# A minibinder on the helices and loops of an ABC transporter protein

The surface this binder covers is largely nonpolar. It combines a helix bearing leucine and isoleucine, a long loop rich in hydrophobic side chains and a cluster of methionines, with charged residues around the rim. It belongs to a putative ABC transporter ATP-binding protein from Atribacterota.

Target sequence: MENSGEIMLQVEHLKVEVGNEIILKDVNLTIGEGEVHILLGPNGAGKTTLLMAIMGMPGYTILDGRIIFQEKDITSLSVEERSQLGIGMAFQKMPTIPGVQLQTLGKLIVEKHKNSISVDEVSEKVNCGSLLNRSIGQGFSGGEAKRAELFQLLLHRPMFSMIDEPESGVDLDNISLVGIALQELFDRKLVRKKKRSGLIITHTGFILDYINAEMGHVLMDGKIICQGNPRDIFSGIKLNGYEACVRCER

The binder has 67 residues in three helices and meets the target mainly through helices 1 and 3.

Starting binder: GAEEELRRDEAIFKDLLLDLTDTLDHKGDAGAPERKEETRQKMVALAESTKDKDLKNLTWILMMTFF

Co-folded model of the target and the binder:
């Protein structure tokens, strides 16, 4: 190993079972320090399962393989232990919790980190200030829920962030806010070495105009079947579907 | 049924979140570490027992936040 810290995340031969079904069959991917990768694939290919397995969520059973984070084997670590190492995840789907305000969650996150992060300031970055006094999930549009997911992640500021469709349900006027917030989350505005990394599931090309992701991966049938330049992969999929992408990458 | 179970689980979650905010406001009090650990154990129990996948995930995310 030439330099410590060059690899942020390494997934090796990962096999994952959910509800007595093997969803990930043999997943291999490597994400370098400071890199943001995108994950593409048809619905049901296992994209969300991969994120959950990396986070260590119960119900996503690792049958074989390893997950290495910053040179440490984290395969058997709990969700809490992985979070303490700097892995974070946006919500997958916002439940409705009557009587619990979004700002209460924000306050609790800020208190854990003991820094001068303003809940109000971060809420402005994702245009969710009007949601702060509302019960979590109550009356949220799909786009509002996605921005609230990003809000909590921005307050948490992990070293490695996983996000499922940050642009989903977000109108064109707000997509730039999501893009700019992602740039901040991943240190993309820094002139010097970027240290924060991520894996983003995306189905559209709009977010790529704001995040120049280093690598794209196509997941099909529980395996990564190709990888390469994200814009090229996305363009090929939009023109020819996933089957043509597979043929082109052979 | 399933709707009543979800409402009960949501109420438990709300109470646990309020307990956490109280712990932050009174973290210097005698017994505060014990109360925080009791709340953590109850959050784990909720996350393992609830049938609603979204509430389960949210509870684990809050665990990541506080513990």
């Amino acid at each position: 190993m030439e330099n410590s810290g060059e690899i942020m995340l390494q997934v090796e031969h990962l096999k994952v079972e959910v509800g007595n079904e093997i969803i990930l069959k043999d997943v291999n991917l490597t994400i370098g320090e400071g890199e943001v990768h995108i994950l593409l694939g048809p619905n049901g290919a296992g994209k969300t399962t991969l994120l959950m397995a990396i986070m260590g969520m119960p119900g996503y059973t690792i049958l074989d393989g390893r997950i290495i984070f910053q040179e440490k084997d984290i395969t058997s670590l709990s969700v809490e232990e992985r979070s303490q190492l700097g892995i974070g995840m946006a919500f997958q789907k916002m439940p409705t919790i009557p009587g619990v305000q979004l700002q209460t969650l924000g306050k609790l996150i800020v208190e854990k980190h003991k820094n001068s992060i303003s809940v109000d300031e971060v809420s402005e970055k994702v245009n969710c200030g009007s949601l702060l006094n509302r019960s979590i999930g109550q009356g949220f549009s799909g786009g509002e829920a996605k921005r609230a997911e990003l809000f909590q992640l921005l307050l948490h500021r992990p070293m490695f962030s996983m996000i499922d469709e940050p642009e989903s349900g977000v109108d064109l006027d707000n997509i730039s806010l999501v893009g700019i917030a992602l740039q901040e989350l991943f240190d993309r505005k820094l002139v010097r070495k970027k240290k924060r990394s991520g894996l983003i599931i995306t189905h559209t090309g709009f977010i790529l105009d704001y995040i120049n992701a280093e690598m794209g991966h196509v997941l099909m049938d529980g395996k990564i079947i190709c990888q390469g330049n994200p814009r090229d992969i996305f363009s090929g999929i939009k023109l020819n579907g996933y089957e043509a992408c597979v043929r082109c990458e052979r | 049924g399933a709707e009543e179970e979800l409402r009960r689980d949501e109420a438990i979650f709300k109470d646990l979140l309020l307990d956490l905010t109280d712990t932050l406001d009174h973290k210097g009090d005698a017994g505060a570490p014990e109360r925080k650990e009791e709340t953590r154990q109850k959050m784990v129990a909720l996350a393992e027992s609830t049938k609603d996948k979204d509430l389960k995930n949210l509870t684990w995310i809050l665990m990541m936040t506080f513990f």

Structures and binding effects alike come from a computer model, not from measurement. Each mutant is built on the current lead, the best design so far, and compared with it. Edits always refer to binder residues.

## A binder loop and helix 3

What does Ala30→Glu do in the loop after helix 1?

Result: Predicted binding is about the same, and the starting design remains the lead. Ala30 has no lasting contact with the target. The glutamate cannot be placed reliably, so its contacts are unknown.

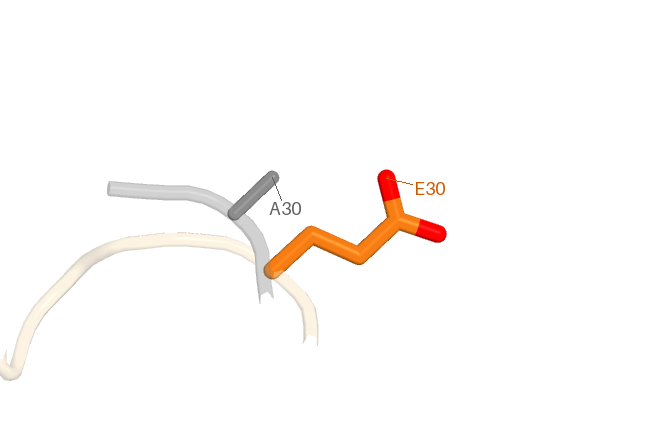
Ala30→Glu, with the old side chain in gray and the new in orange; target residues, blue in close-ups, are too distant to be drawn here. These views use one predicted model apiece and draw its polar contacts as dashes; the text goes by what most predictions agree on, which may be fewer bonds.

How do Met63→Glu and Phe66→Leu fare together near the end of helix 3?

Result: This mutant is predicted to bind much more tightly and becomes the current lead. Phe66 rests only on the target's Leu108, whereas Leu66 reaches Leu105, Leu108 and Ile109. Met63 just grazes the target's Glu80, while Glu63 lies against it despite their like charges.

Elsewhere, binder Leu20 gains contact with target Leu108, and binder Ile61 with target Met89. A backbone hydrogen bond forms from binder Thr65 to target His113, as one from binder Met64 to target Lys112 disappears. A better fit of leucine against the nonpolar helix is a plausible reason for the gain, but neither edit is tested alone.

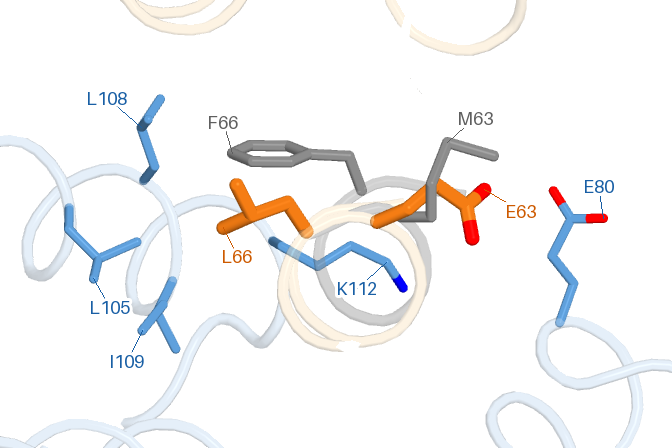
Met63→Glu and Phe66→Leu with target Glu80, Leu105, Leu108, Ile109 and Lys112.

What follows from Ile61→Trp, in the middle of helix 3?

Result: The predicted effect is neutral, so Ile61 stays. Isoleucine touches the target's Met89 and Phe91. Tryptophan keeps Phe91, reaches Met94 and Gln152, and hydrogen-bonds to the Met89 backbone. However, binder Thr65 loses contact with target Ile109, which may offset those additions.

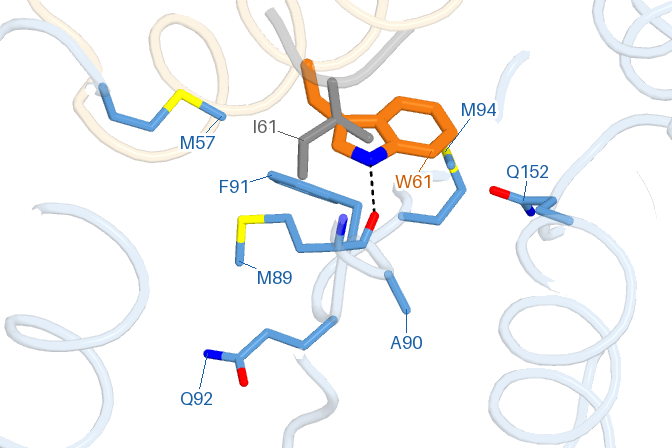
Ile61→Trp among target residues including Met89, Phe91, Met94 and Gln152.

## Along the target helix that carries Leu108

How does Thr21→Asp, on helix 1, affect the interface?

Result: The edit is predicted to strengthen binding and is carried forward. Threonine sits against the target's Thr104 and Leu108. Aspartate keeps Thr104 and forms a salt bridge with target Lys107, which also pairs with binder Asp25. Two carboxylates a helical turn apart probably make a good setting for this lysine.

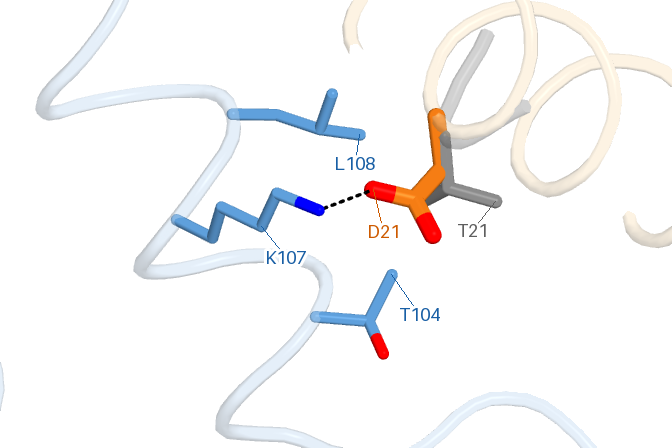
Thr21→Asp beside target Thr104, Lys107 and Leu108.

What happens with Leu66→Arg on helix 3?

Result: The mutant is predicted to bind far more weakly, and Leu66 is retained. In the current lead, this leucine lies on the target's Leu108 and Ile109. The arginine's position is uncertain, but a likely cost is that a charged group needs water or a polar partner, which those side chains cannot supply.

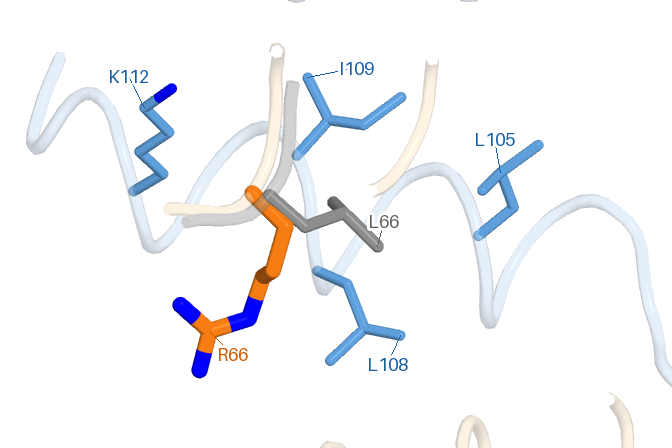
Leu66→Arg with target Leu105, Leu108, Ile109 and Lys112.

Back on helix 1, what is the effect of Leu24→Val?

Result: The predicted effect is positive, and Val24 joins the lead. Leucine contacts the target's Lys107 and Glu111, while valine contacts Leu108 and Glu111. Binder Leu66 also regains target Leu105. The shorter side chain may suit this spot because it trades a charged neighbour for a nonpolar one.

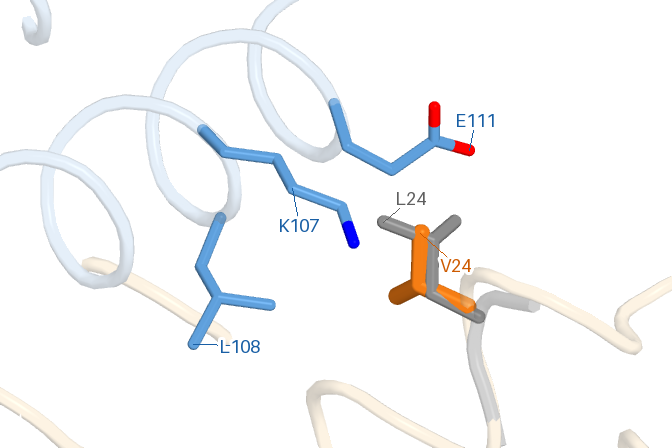
Leu24→Val facing target Lys107, Leu108 and Glu111.

## Nonpolar contacts on helices 3 and 1

Where does Leu58→Phe, on helix 3, leave the design?

Result: It is predicted to bind more tightly, making this mutant the current lead. Both side chains touch the target's Phe91 and Pro95, though an aromatic ring may cover those two rings more fully. Helix 1 also gains contacts with the same loop, binder Glu10 with target Ile97 and binder Lys14 with target Gly99, so part of the benefit may be indirect.

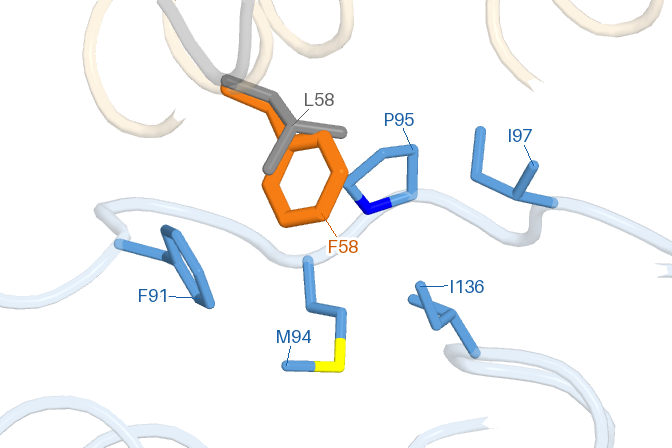
Leu58→Phe with target Phe91, Met94, Pro95, Ile97 and Ile136.

And what of Leu20→Val on helix 1?

Result: This edit is predicted to weaken binding greatly, and it is dropped. Either residue touches the target's Leu108. Binder Asp21 gains a contact with that leucine, while binder Leu18 loses target Val100. These shifts hardly explain so large a change. Valine's shorter reach and lower preference for helices may contribute, although the same swap is favorable at position 24.

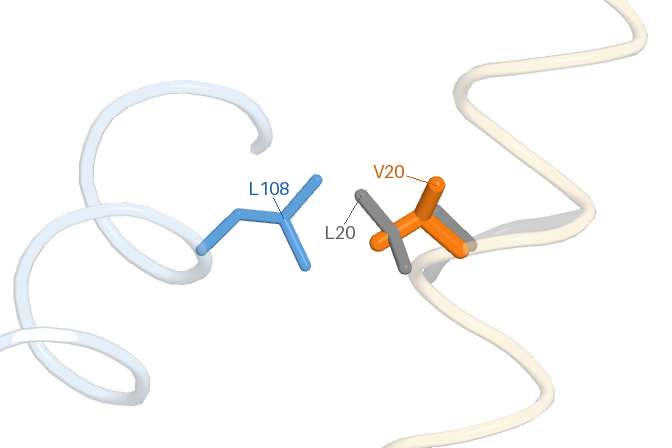
Leu20→Val next to target Leu108.

## The polar rim and the binder's C-terminal end

What does Arg40→Gln do on helix 2?

Result: Predicted binding is essentially unchanged, and the lead keeps Arg40. Arginine forms a salt bridge with the target's Glu80, whereas glutamine makes no persistent contact. The bridge therefore seems dispensable, as charge pairs exposed to water often are.

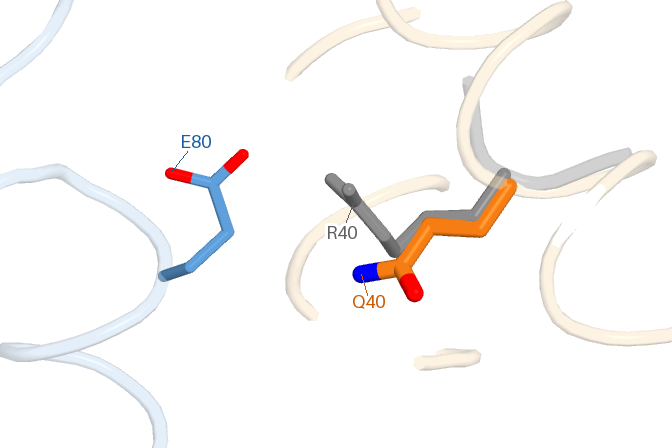
Arg40→Gln near target Glu80.

How does the design respond to Asp22→Tyr on helix 1?

Result: The predicted effect is negligible, so Asp22 remains. Neither side chain engages the target steadily. The salt bridge from binder Arg40 to target Glu80 is lost here too, again without evident cost.

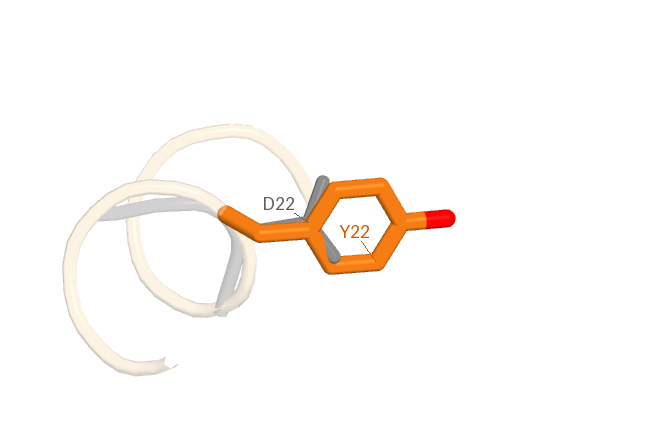
Asp22→Tyr, with no target residue near enough to draw.

What comes of pairing Val24→Arg on helix 1 with Thr65→Leu on helix 3?

Result: The pair is predicted to weaken binding, and neither edit is kept. Arg24 retains valine's contacts with the target's Leu108 and Glu111 and adds Lys107. Leu65 retains threonine's contacts with the target's Ile109 and His156, keeps the backbone hydrogen bond to His113, and adds Gln152.

Meanwhile, binder Asp21 and Asp25 both lose their salt bridges to target Lys107. An arginine beside that lysine could disturb the pairing, but the effects of the two edits cannot be separated.

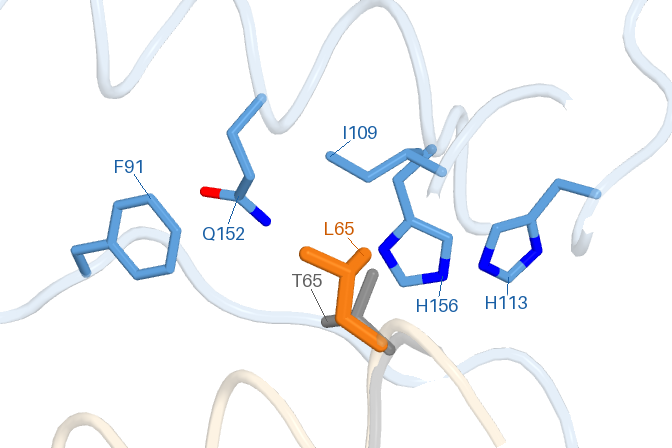
Thr65→Leu with target Phe91, Ile109, His113, Gln152 and His156.

Returning to helix 2, how does Arg40→Met compare with the current lead?

Result: The predicted effect is strongly negative, and Arg40 stays. Methionine gives up the bridge to target Glu80 and finds no regular partner. Glutamine does the same without penalty, so the missing bridge is not a sufficient explanation.

The difference may lie farther away. Binder Glu10 loses target Ile97, and binder Lys14 loses target Gly99 and Val100. Binder Asp54 gains target Pro95 and Thr96, and binder Val24 gains target Lys107. This suggests a shift that loosens helix 1 from the target loop, though why methionine would cause it is unclear.

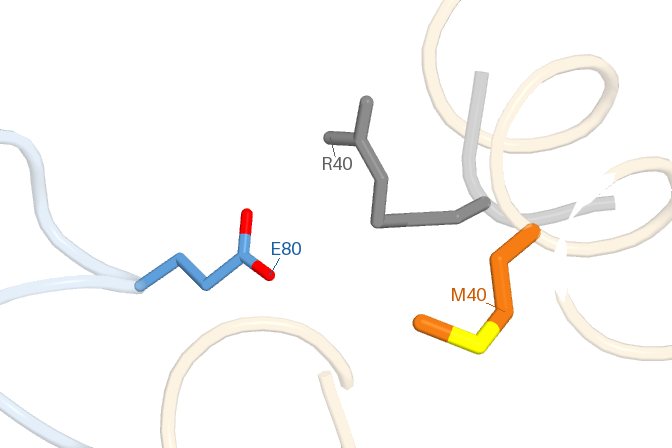
Arg40→Met near target Glu80.

What happens when Ile61→Met on helix 3 accompanies Phe67→Asp at the C terminus?

Result: The mutant is predicted to bind much more weakly, leaving the lead as it is. Met61 keeps isoleucine's contact with target Phe91 but loses Met89. Phe67 makes a backbone hydrogen bond to target Lys112, whereas Asp67 only brushes the target's Glu80, Gln84 and Lys112.

Binder Glu10, Leu18 and Val24 also lose target Ile97, Val100 and Leu108, respectively. New contacts from binder Val24 to target Lys107 and binder Phe58 to target Met94 apparently do not compensate. Either edit, or both, could be responsible.

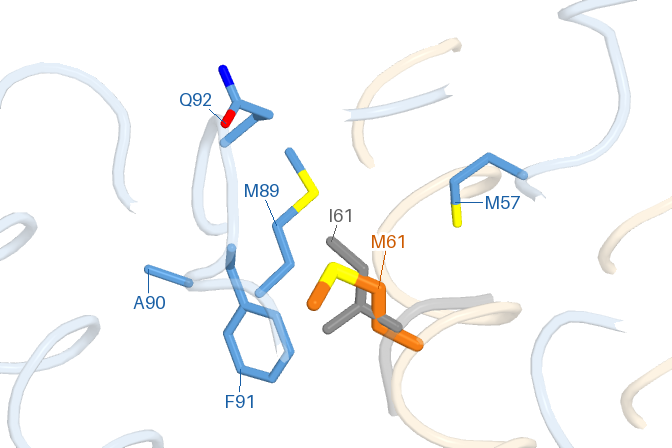
Ile61→Met with target Met57, Met89, Ala90, Phe91 and Gln92.

## The middle and start of helix 1

What is the effect of Asp19→Glu, midway along helix 1?

Result: The mutant is predicted to bind about as tightly as the current lead, which keeps Asp19. The edit preserves the charge, and neither residue has a stable contact with the target.

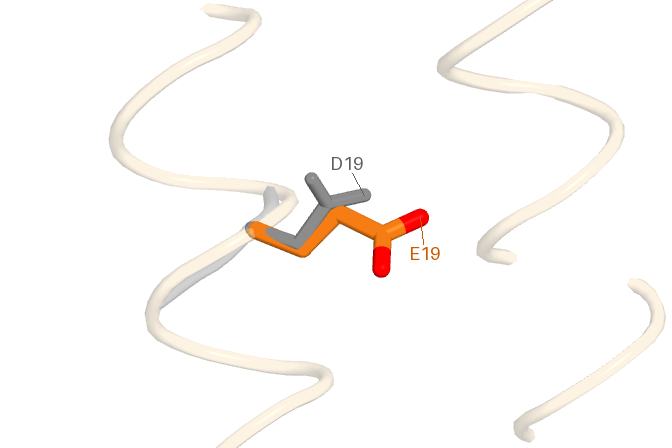
Asp19→Glu, with no target residue within drawing distance.

How do Glu10→Lys and Phe13→Met act together, earlier in that helix?

Result: They are predicted to strengthen binding, and both are kept. The old and new residues at both positions touch the target's Ile97. Lys10 also lies against target Thr96 and hydrogen-bonds to its backbone, while binder Phe58 gains target Ile97. Lysine can donate a hydrogen bond to a backbone carbonyl, as a charged glutamate cannot. That may help hold the loop, but no mutant separates its contribution from that of Met13.

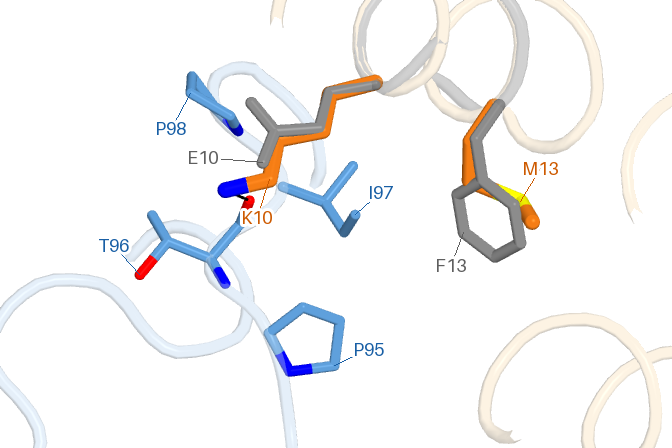
Glu10→Lys and Phe13→Met with target Pro95, Thr96, Ile97 and Pro98.

## The whole interface

The best design of the series carries Glu10→Lys, Phe13→Met, Thr21→Asp, Leu24→Val, Leu58→Phe, Met63→Glu and Phe66→Leu. It is predicted to bind far more tightly than the starting design, and its interface is modelled with confidence.

Final binder: GAEEELRRDKAIMKDLLLDLDDTVDHKGDAGAPERKEETRQKMVALAESTKDKDLKNFTWILEMTLF

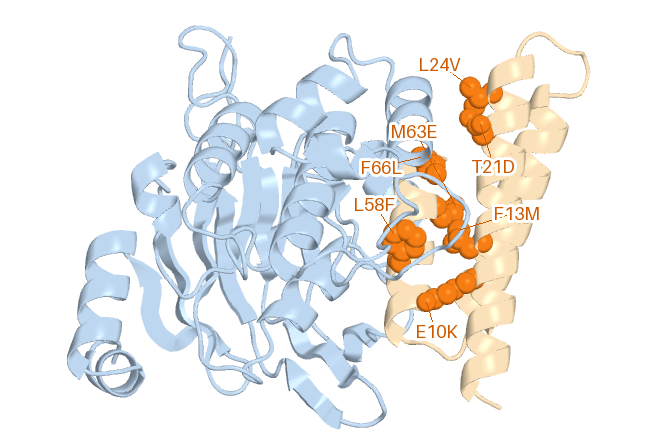
The final complex, with the target in pale blue, the binder in pale orange and side chains that differ from the start as orange spheres.

The predictions favor a nonpolar face on helix 3. Binder Phe58 covers target Phe91, Pro95 and Ile97, and binder Leu66 meets target Leu105, Leu108 and Ile109. Binder position 61 accepts isoleucine or tryptophan against target Phe91. Binder Trp60 and Met64 contact the target's methionines and Val79, although neither is varied.

On helix 1, they favor leucine at 20 and valine at 24 against target Leu108, with aspartates at 21 and 25 pairing with target Lys107. Binder Lys10 and Met13 are favored as a pair beside target Ile97. The edits tried at binder positions 19, 22 and 30 make little predicted difference.

The changes to avoid, by the same predictions, are arginine at binder position 66, valine at 20 and methionine at 40, along with the combinations Arg24 with Leu65 and Met61 with Asp67. Overall, the favored binder fits nonpolar side chains to the target's nonpolar centre and keeps helix 1 in touch with both the target's Lys107 and its loop from Thr96 to Val100.